Student: Which surface of the target does this nanobody cover?

Tutor: Mostly two stretches of strand and an adjoining loop on the sporulation protein YabP from Eubacteriales, where hydrophobic side chains lie beside exposed backbone. The structures and outcomes we discuss come from a structural model, so they are plausible predictions that no measurement has confirmed.

Student: The target sequence is: MTDERKSSTKTPHSLILENRKLLTATGVSNVDSFDEDTIIAYTDLGEIVIKGKGLHISKLNLETGEMNLDGEINSVSYSENQSASTGFFSKLFK

The starting nanobody, numbered sequentially along its chain, is: QVQLQESGGGLVQAGGSLRLSCAASGSISSSDLMGWYRQAPGKQREFVAISQGGSESAAGSVKGRFTISRDNAKNTVYLQMNSLEPEDTAVYYCNVQVNYDQYWGQGTQVTVSA

Here is the predicted structure of the unmutated complex.
Amino acid sequence: MTDERKSSTKTPHSLILENRKLLTATGVSNVDSFDEDTIIAYTDLGEIVIKGKGLHISKLNLETGEMNLDGEINSVSYSENQSASTGFFSKLFK
Amino acid sequence: QVQLQESGGGLVQAGGSLRLSCAASGSISSSDLMGWYRQAPGKQREFVAISQGGSESAAGSVKGRFTISRDNAKNTVYLQMNSLEPEDTAVYYCNVQVNYDQYWGQGTQVTVSA
């Protein structure tokens, strides 16, 4: 049995960003929101916020935790969820 | 407690079109992510398209041929499939993500004959 395959959605989180145009992420558990300017997703290390222009999710496998996106990527940042620092989180839910 | 109802699959000749529908019931917001995945025999399930609040993304292999759309009031997502090719043959699954929970439909078979 491969019950640990469900745990392997706990694949270590990594990001590979190429030429500010292609982003490959692992360890992504959910996509919180997306549009052409902003993609927000959950990882074991917190919420990742990707901002840019013309963002497009080209591959997404939430069983394995893989996400690829393309576009013009301007910033990548992390925000901690409720179980971490609450300062940024409070501003987000204003 | 999301219930998903898929429809629209079937047999179609290459070059043809089909429109898939997936109606979600229960506690669904227009901001919840809805989408389509497919699984061909012997292959892993792959992303086809997703929609959230009027934003849309589609896999590169179907971009330009498949169009996802969403009904504003009915929490229903559609997949318009044009210029179908035999390689599009698969079971197509509806997916909705509410918070951390994912819900899947039972799948609808799409078969494209040469």

Each variant is compared with the baseline, the best design so far. What happens with glutamate 56 to threonine in the binder's CDR2?

Tutor: Predicted affinity falls. Glu56 only grazes the target's Phe34, and with threonine the model finds no reliable binding arrangement. So faint a contact doesn't explain the loss. We keep the starting design.

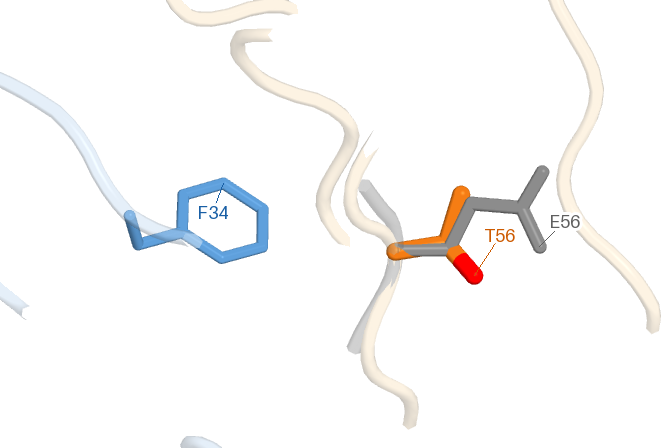
Glutamate 56 to threonine, overlaid on the baseline pose near target Phe34, with the old side chain gray, the new one orange and target residues blue. In every panel, a dashed line is a polar contact in that particular model; only those that persist from model to model count as bonds in the text.

Student: What about alanine 58 to serine, in the same loop?

Tutor: Predicted affinity is about unchanged. Ala58 brushes the target's Ile57 and Ser58, while serine makes a backbone hydrogen bond to the target's His56. A bond through the backbone needn't depend on the added hydroxyl. Alanine stays.

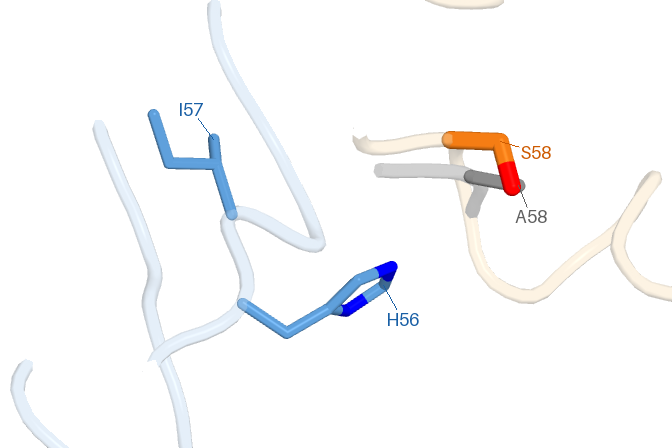
Alanine 58 to serine, with target His56 and Ile57.

Student: And aspartate 101 to arginine, in CDR3?

Tutor: That variant is predicted to bind far worse. Asp101 has no lasting contact with the target, yet reversing its charge leaves the placement of the nanobody uncertain. The contacts offer no reason, and the swap is dropped.

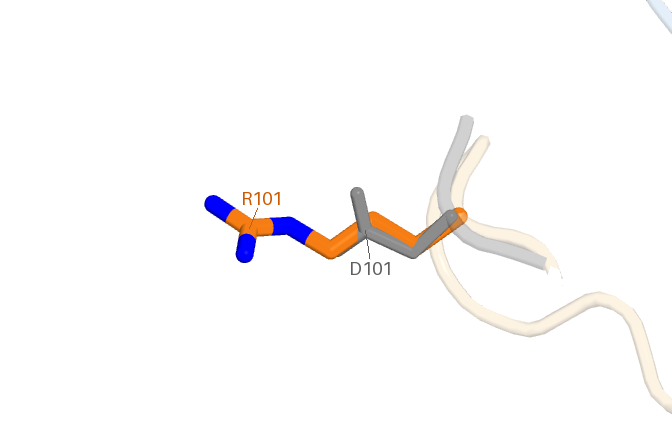
Aspartate 101 to arginine on the baseline pose, with no target residue close enough to draw.

Student: How does serine 57 to threonine fare in CDR2?

Tutor: Predicted affinity falls sharply. The binder's Ser57 lies against the target's Ile57 and hydrogen bonds to its backbone. Threonine keeps a hydroxyl but yields no dependable complex, perhaps because its extra methyl crowds this close approach. Serine remains.

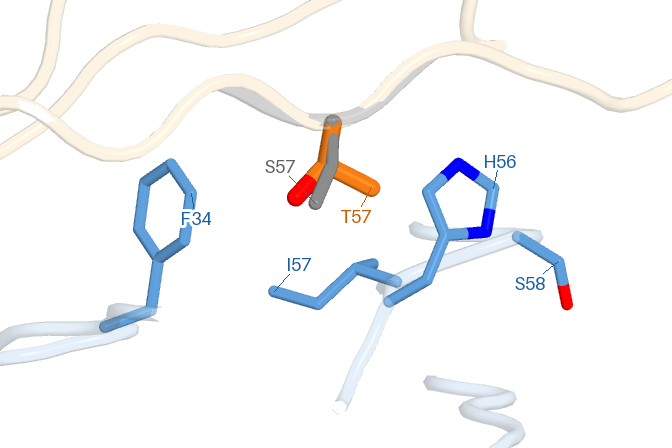
Serine 57 to threonine on the baseline pose, with target Phe34, His56, Ile57 and Ser58.

Student: What does glutamine 97 to leucine do in CDR3?

Tutor: It is predicted to bind much worse. Gln97 rests against the target's Asn30 and hydrogen bonds to the backbone of Val31. Leucine's side chain cannot make that bond, which this baseline may depend on, and no convincing arrangement emerges. The baseline holds.

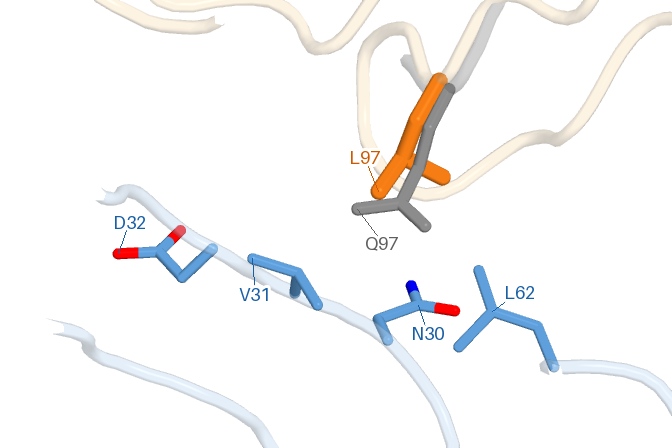
Glutamine 97 to leucine on the baseline pose, with target Asn30, Val31, Asp32 and Leu62.

Student: And alanine 59 to leucine, in CDR2?

Tutor: Predicted affinity falls a long way. Ala59 just reaches the target's Ser58, and the leucine variant cannot be placed with confidence. The larger side chain may lack room, though that light contact says little. We keep alanine.

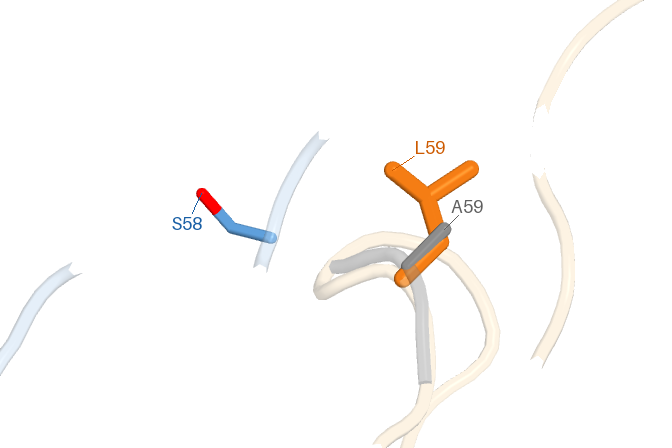
Alanine 59 to leucine on the baseline pose, beside target Ser58.

Student: What about serine 55 to tyrosine, also in CDR2?

Tutor: The variant is predicted to bind worse. Ser55 sits against the target's Phe34 and Asp35. An aromatic ring can pair well with phenylalanine, but here the binding arrangement becomes doubtful, suggesting that a compact residue fits better. Serine stays.

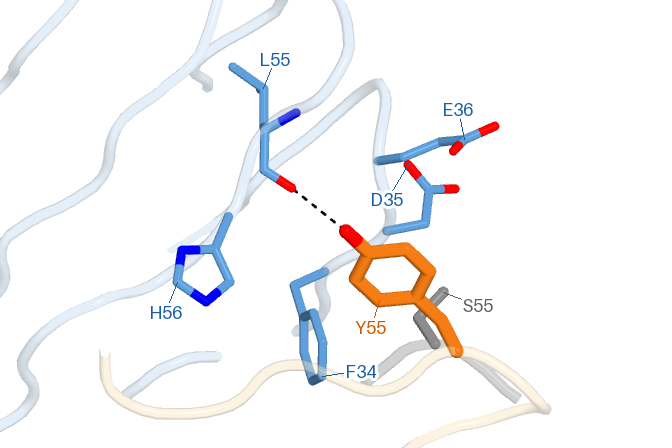
Serine 55 to tyrosine, with target Phe34, Asp35, Glu36, Leu55 and His56.

Student: Suppose we combine serine 51 to lysine, serine 55 to glycine, alanine 58 to phenylalanine and tyrosine 100 to glutamine.

Tutor: Predicted affinity falls steeply, and no trustworthy complex forms. Ser51 and Ala58 only skim the target, and both become bulky. Glycine removes the side chain beside the target's Phe34 and Asp35, while glutamine removes the CDR3 ring lying against its Tyr42. We can't single out a cause, and none is kept.

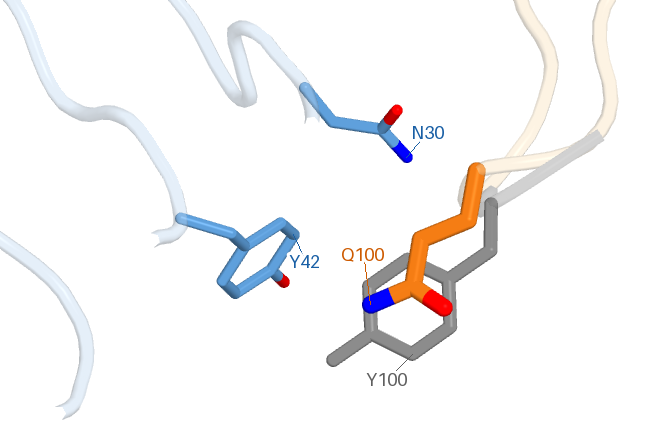
Tyrosine 100 to glutamine on the baseline pose, with target Asn30 and Tyr42.

Student: What happens with tyrosine 100 to arginine alone?

Tutor: Predicted affinity rises. Tyrosine leans on the target's Tyr42. Arginine keeps that contact, adds packing and a backbone hydrogen bond with the target's Asn30, and forms a salt bridge with its Glu47. The binder's Gln97 also gains a hydrogen bond to Asn30. Arginine probably suits the spot because its long stem can lie along a ring while its positive tip reaches an acid. This becomes the baseline.

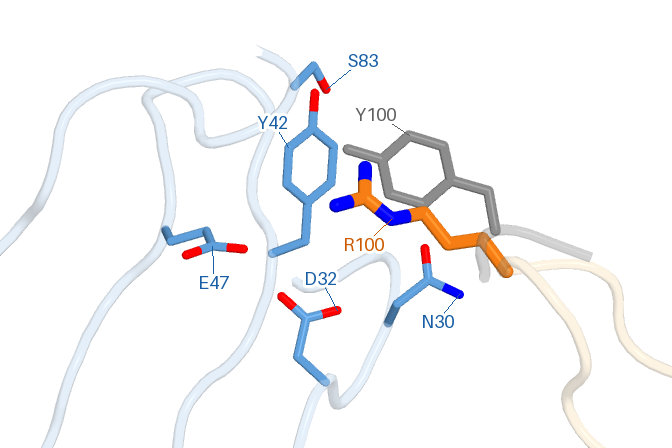
Tyrosine 100 to arginine, with target Asn30, Asp32, Tyr42, Glu47 and Ser83.

Student: And isoleucine 50 to glutamate, in CDR2?

Tutor: It is predicted to bind far worse. Ile50 makes a hydrophobic contact with the target's Phe34, whereas glutamate gives no settled arrangement. Pulling a charge out of water and against a nonpolar surface is costly, which likely explains the loss. Isoleucine stays.

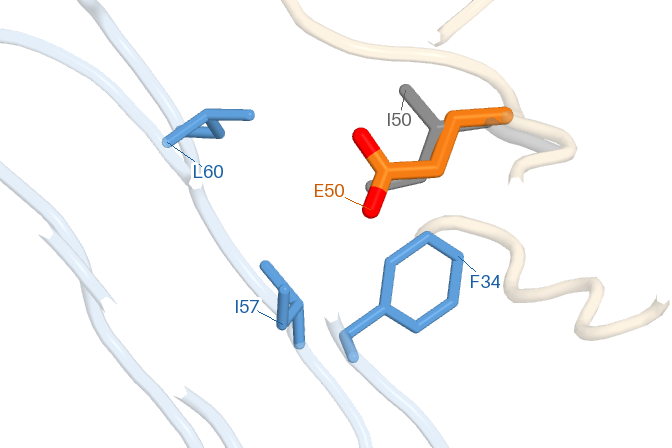
Isoleucine 50 to glutamate on the baseline pose, with target Phe34, Ile57 and Leu60.

Student: What about serine 57 to threonine, alanine 58 to asparagine, arginine 100 to tyrosine and glutamine 102 to glutamate together?

Tutor: Predicted affinity falls heavily, with no credible placement. The set gives up Arg100's salt bridge and repeats the threonine swap that hurt alone. It also enlarges Ala58, whose backbone bonds to the target's His56 in this baseline, and puts a charge where Gln102 grazes the target's Asn30 and Leu62. Their separate effects are unknown, and the baseline stands.

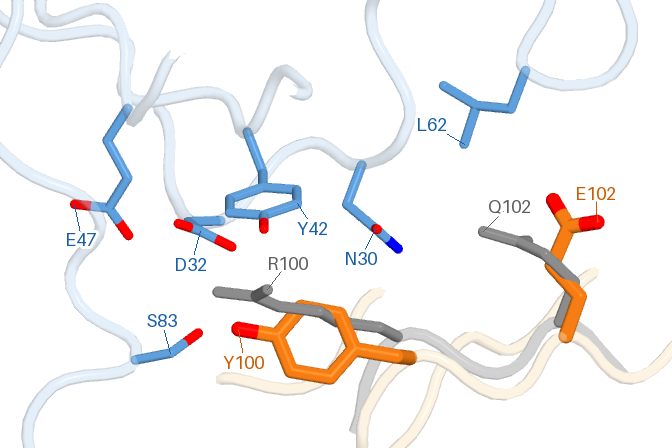
Arginine 100 to tyrosine and glutamine 102 to glutamate on the baseline pose, with target Asn30, Tyr42, Glu47 and Leu62 among the residues drawn.

Student: Take leucine 33 to glutamate, isoleucine 50 to valine, serine 55 to aspartate and serine 57 to leucine.

Tutor: This variant is predicted to bind much worse, and its position on the target is unresolved. Leu33, in CDR1, covers the target's Val31 and Phe34, so glutamate brings charge to a greasy patch. Valine shortens another partner of Phe34, aspartate may repel the target's Asp35, and leucine removes Ser57's hydroxyl. Any of these could contribute, and all are discarded.

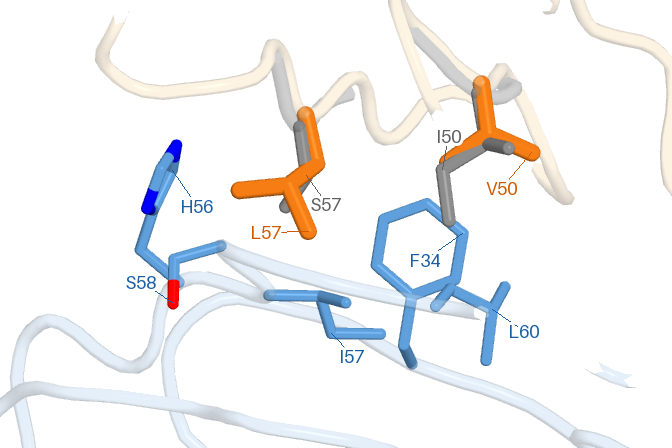
Serine 57 to leucine and isoleucine 50 to valine on the baseline pose, with target Phe34, His56, Ile57, Ser58 and Leu60.

Student: And serine 31 to arginine, leucine 33 to isoleucine, serine 51 to threonine and glutamine 97 to leucine?

Tutor: Predicted affinity rises greatly. Position 31, in CDR1, has no steady contact before or after. Ile33 covers the target's Val31 and Phe34 as leucine does, and Thr51 skims Phe34 like serine. Leu97 trades glutamine's hydrogen bonds to the target's Asn30 and Val31 for hydrophobic contact with its Leu62, against which the binder's Gln102 now settles too.

That packing may help, but no swap can take the credit. Leucine 97 hurt when made alone in the starting design, so its effect seems to depend on the surrounding sequence. All four enter the baseline.

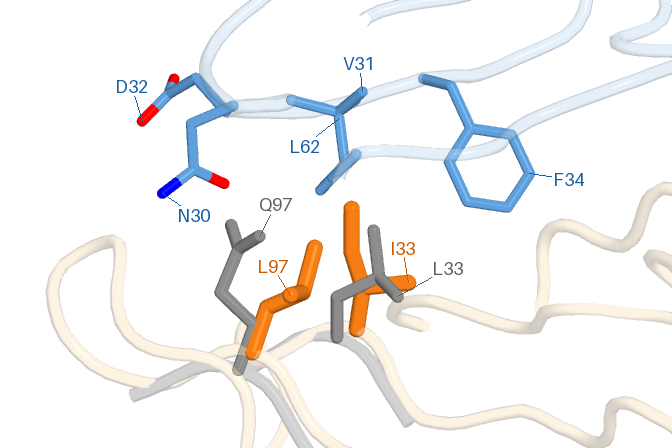
Leucine 33 to isoleucine and glutamine 97 to leucine, with target Asn30, Val31, Asp32, Phe34 and Leu62.

Student: What about serine 55 to proline, serine 57 to valine, leucine 97 to aspartate and arginine 100 to tyrosine?

Tutor: They are predicted to bind far worse as a set, with no reliable complex. Proline constrains the backbone beside the target's Phe34 and Asp35, and valine lacks a hydroxyl to offer its Ile57. Aspartate puts charge against the target's Leu62, and tyrosine displaces the arginine lying along its Asn30 and Tyr42. The blame can't be divided, and nothing carries forward.

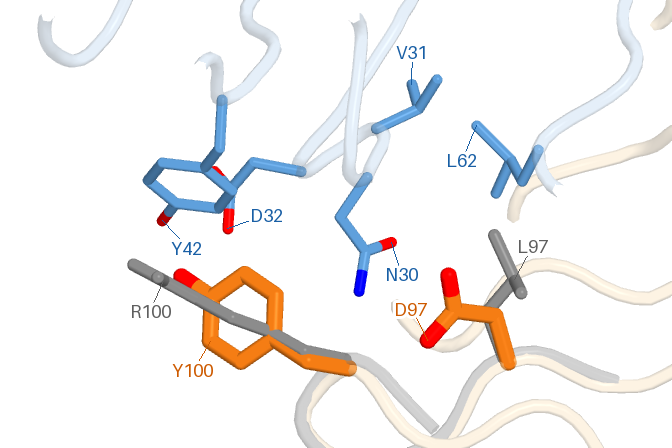
Arginine 100 to tyrosine and leucine 97 to aspartate on the baseline pose, with target Asn30, Val31, Asp32, Tyr42 and Leu62.

Student: How does aspartate 101 to arginine fare on this baseline?

Tutor: Predicted affinity rises. Both side chains merely brush the target's Asn30, so the contacts don't explain it. The same swap was strongly unfavorable in the starting design, which again points to context. Arg101 joins the baseline.

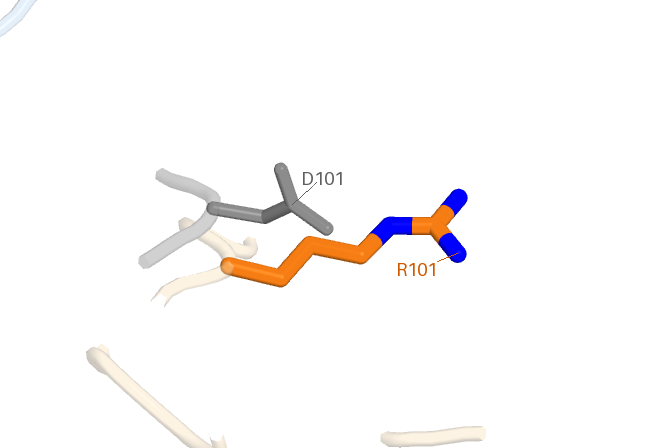
Aspartate 101 to arginine, with no target residue near enough to be shown.

Student: And isoleucine 33 to proline, isoleucine 50 to proline, serine 55 to asparagine and serine 57 to aspartate?

Tutor: Predicted affinity falls sharply, and the model cannot place the binder securely. The prolines replace two hydrophobic partners of the target's Phe34 and may distort the binder's backbone. Asparagine adds bulk beside the target's Asp35, and aspartate brings charge to the backbone of its Ile57. No single swap is isolated, and the baseline stays.

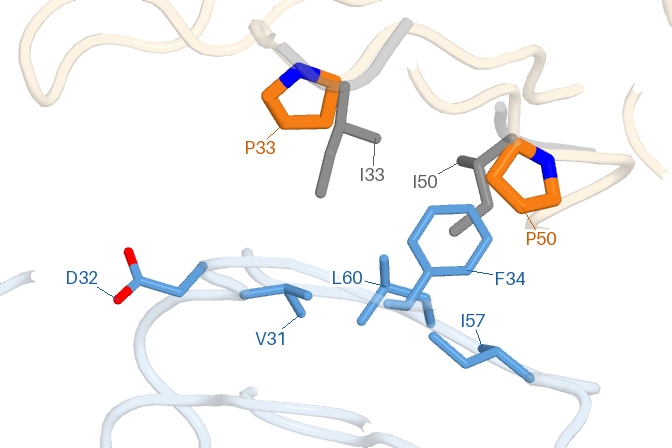
Isoleucine 33 to proline and isoleucine 50 to proline on the baseline pose, with target Val31, Asp32, Phe34, Ile57 and Leu60.

Student: Which design comes out best overall?

Tutor: The one carrying Arg31, Ile33, Thr51, Leu97, Arg100 and Arg101. It is predicted to bind far better than the start, with a confidently modelled interface.

Its sequence is: QVQLQESGGGLVQAGGSLRLSCAASGSISSRDIMGWYRQAPGKQREFVAITQGGSESAAGSVKGRFTISRDNAKNTVYLQMNSLEPEDTAVYYCNVLVNRRQYWGQGTQVTVSA

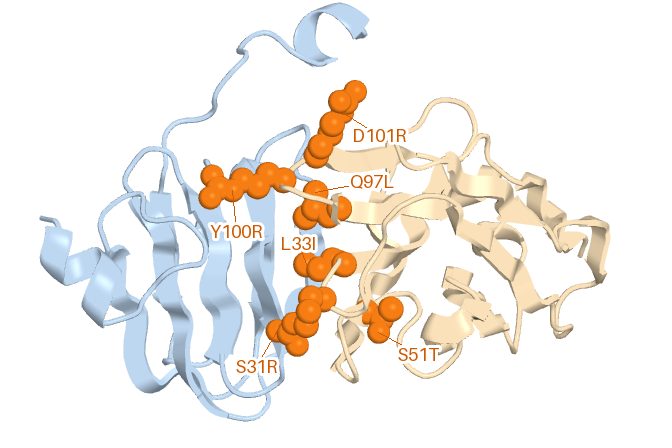
The whole final complex, with the target pale blue, the binder pale orange and side chains that differ from the start as orange spheres.

Student: So what does this target want from a binder?

Tutor: The predictions favor hydrophobic cover for the target's Val31 and Phe34, supplied by Ile33 and Ile50, and for its stretch from Ile57 to Leu60, supplied by the framework's Phe47. The binder's Leu97 and Gln102 flank the target's Leu62.

They also favor hydrogen bonds to exposed target backbone: Gln52 to Asp32 and Phe34, and Ser57 to Ile57. The binder's Ala58 bonds through its own backbone to His56. At binder position 100, arginine is preferred, lying against and hydrogen bonding with the target's Asn30 and Tyr42. Its salt bridge to Glu47 does not persist in the final design, so it appears dispensable.

The predictions argue against charge at binder position 50 and larger side chains at 55, 57 and 59. At 97 and 101, leucine and arginine appear in the best design despite hurting the starting one, so judge those swaps together with the rest of the sequence.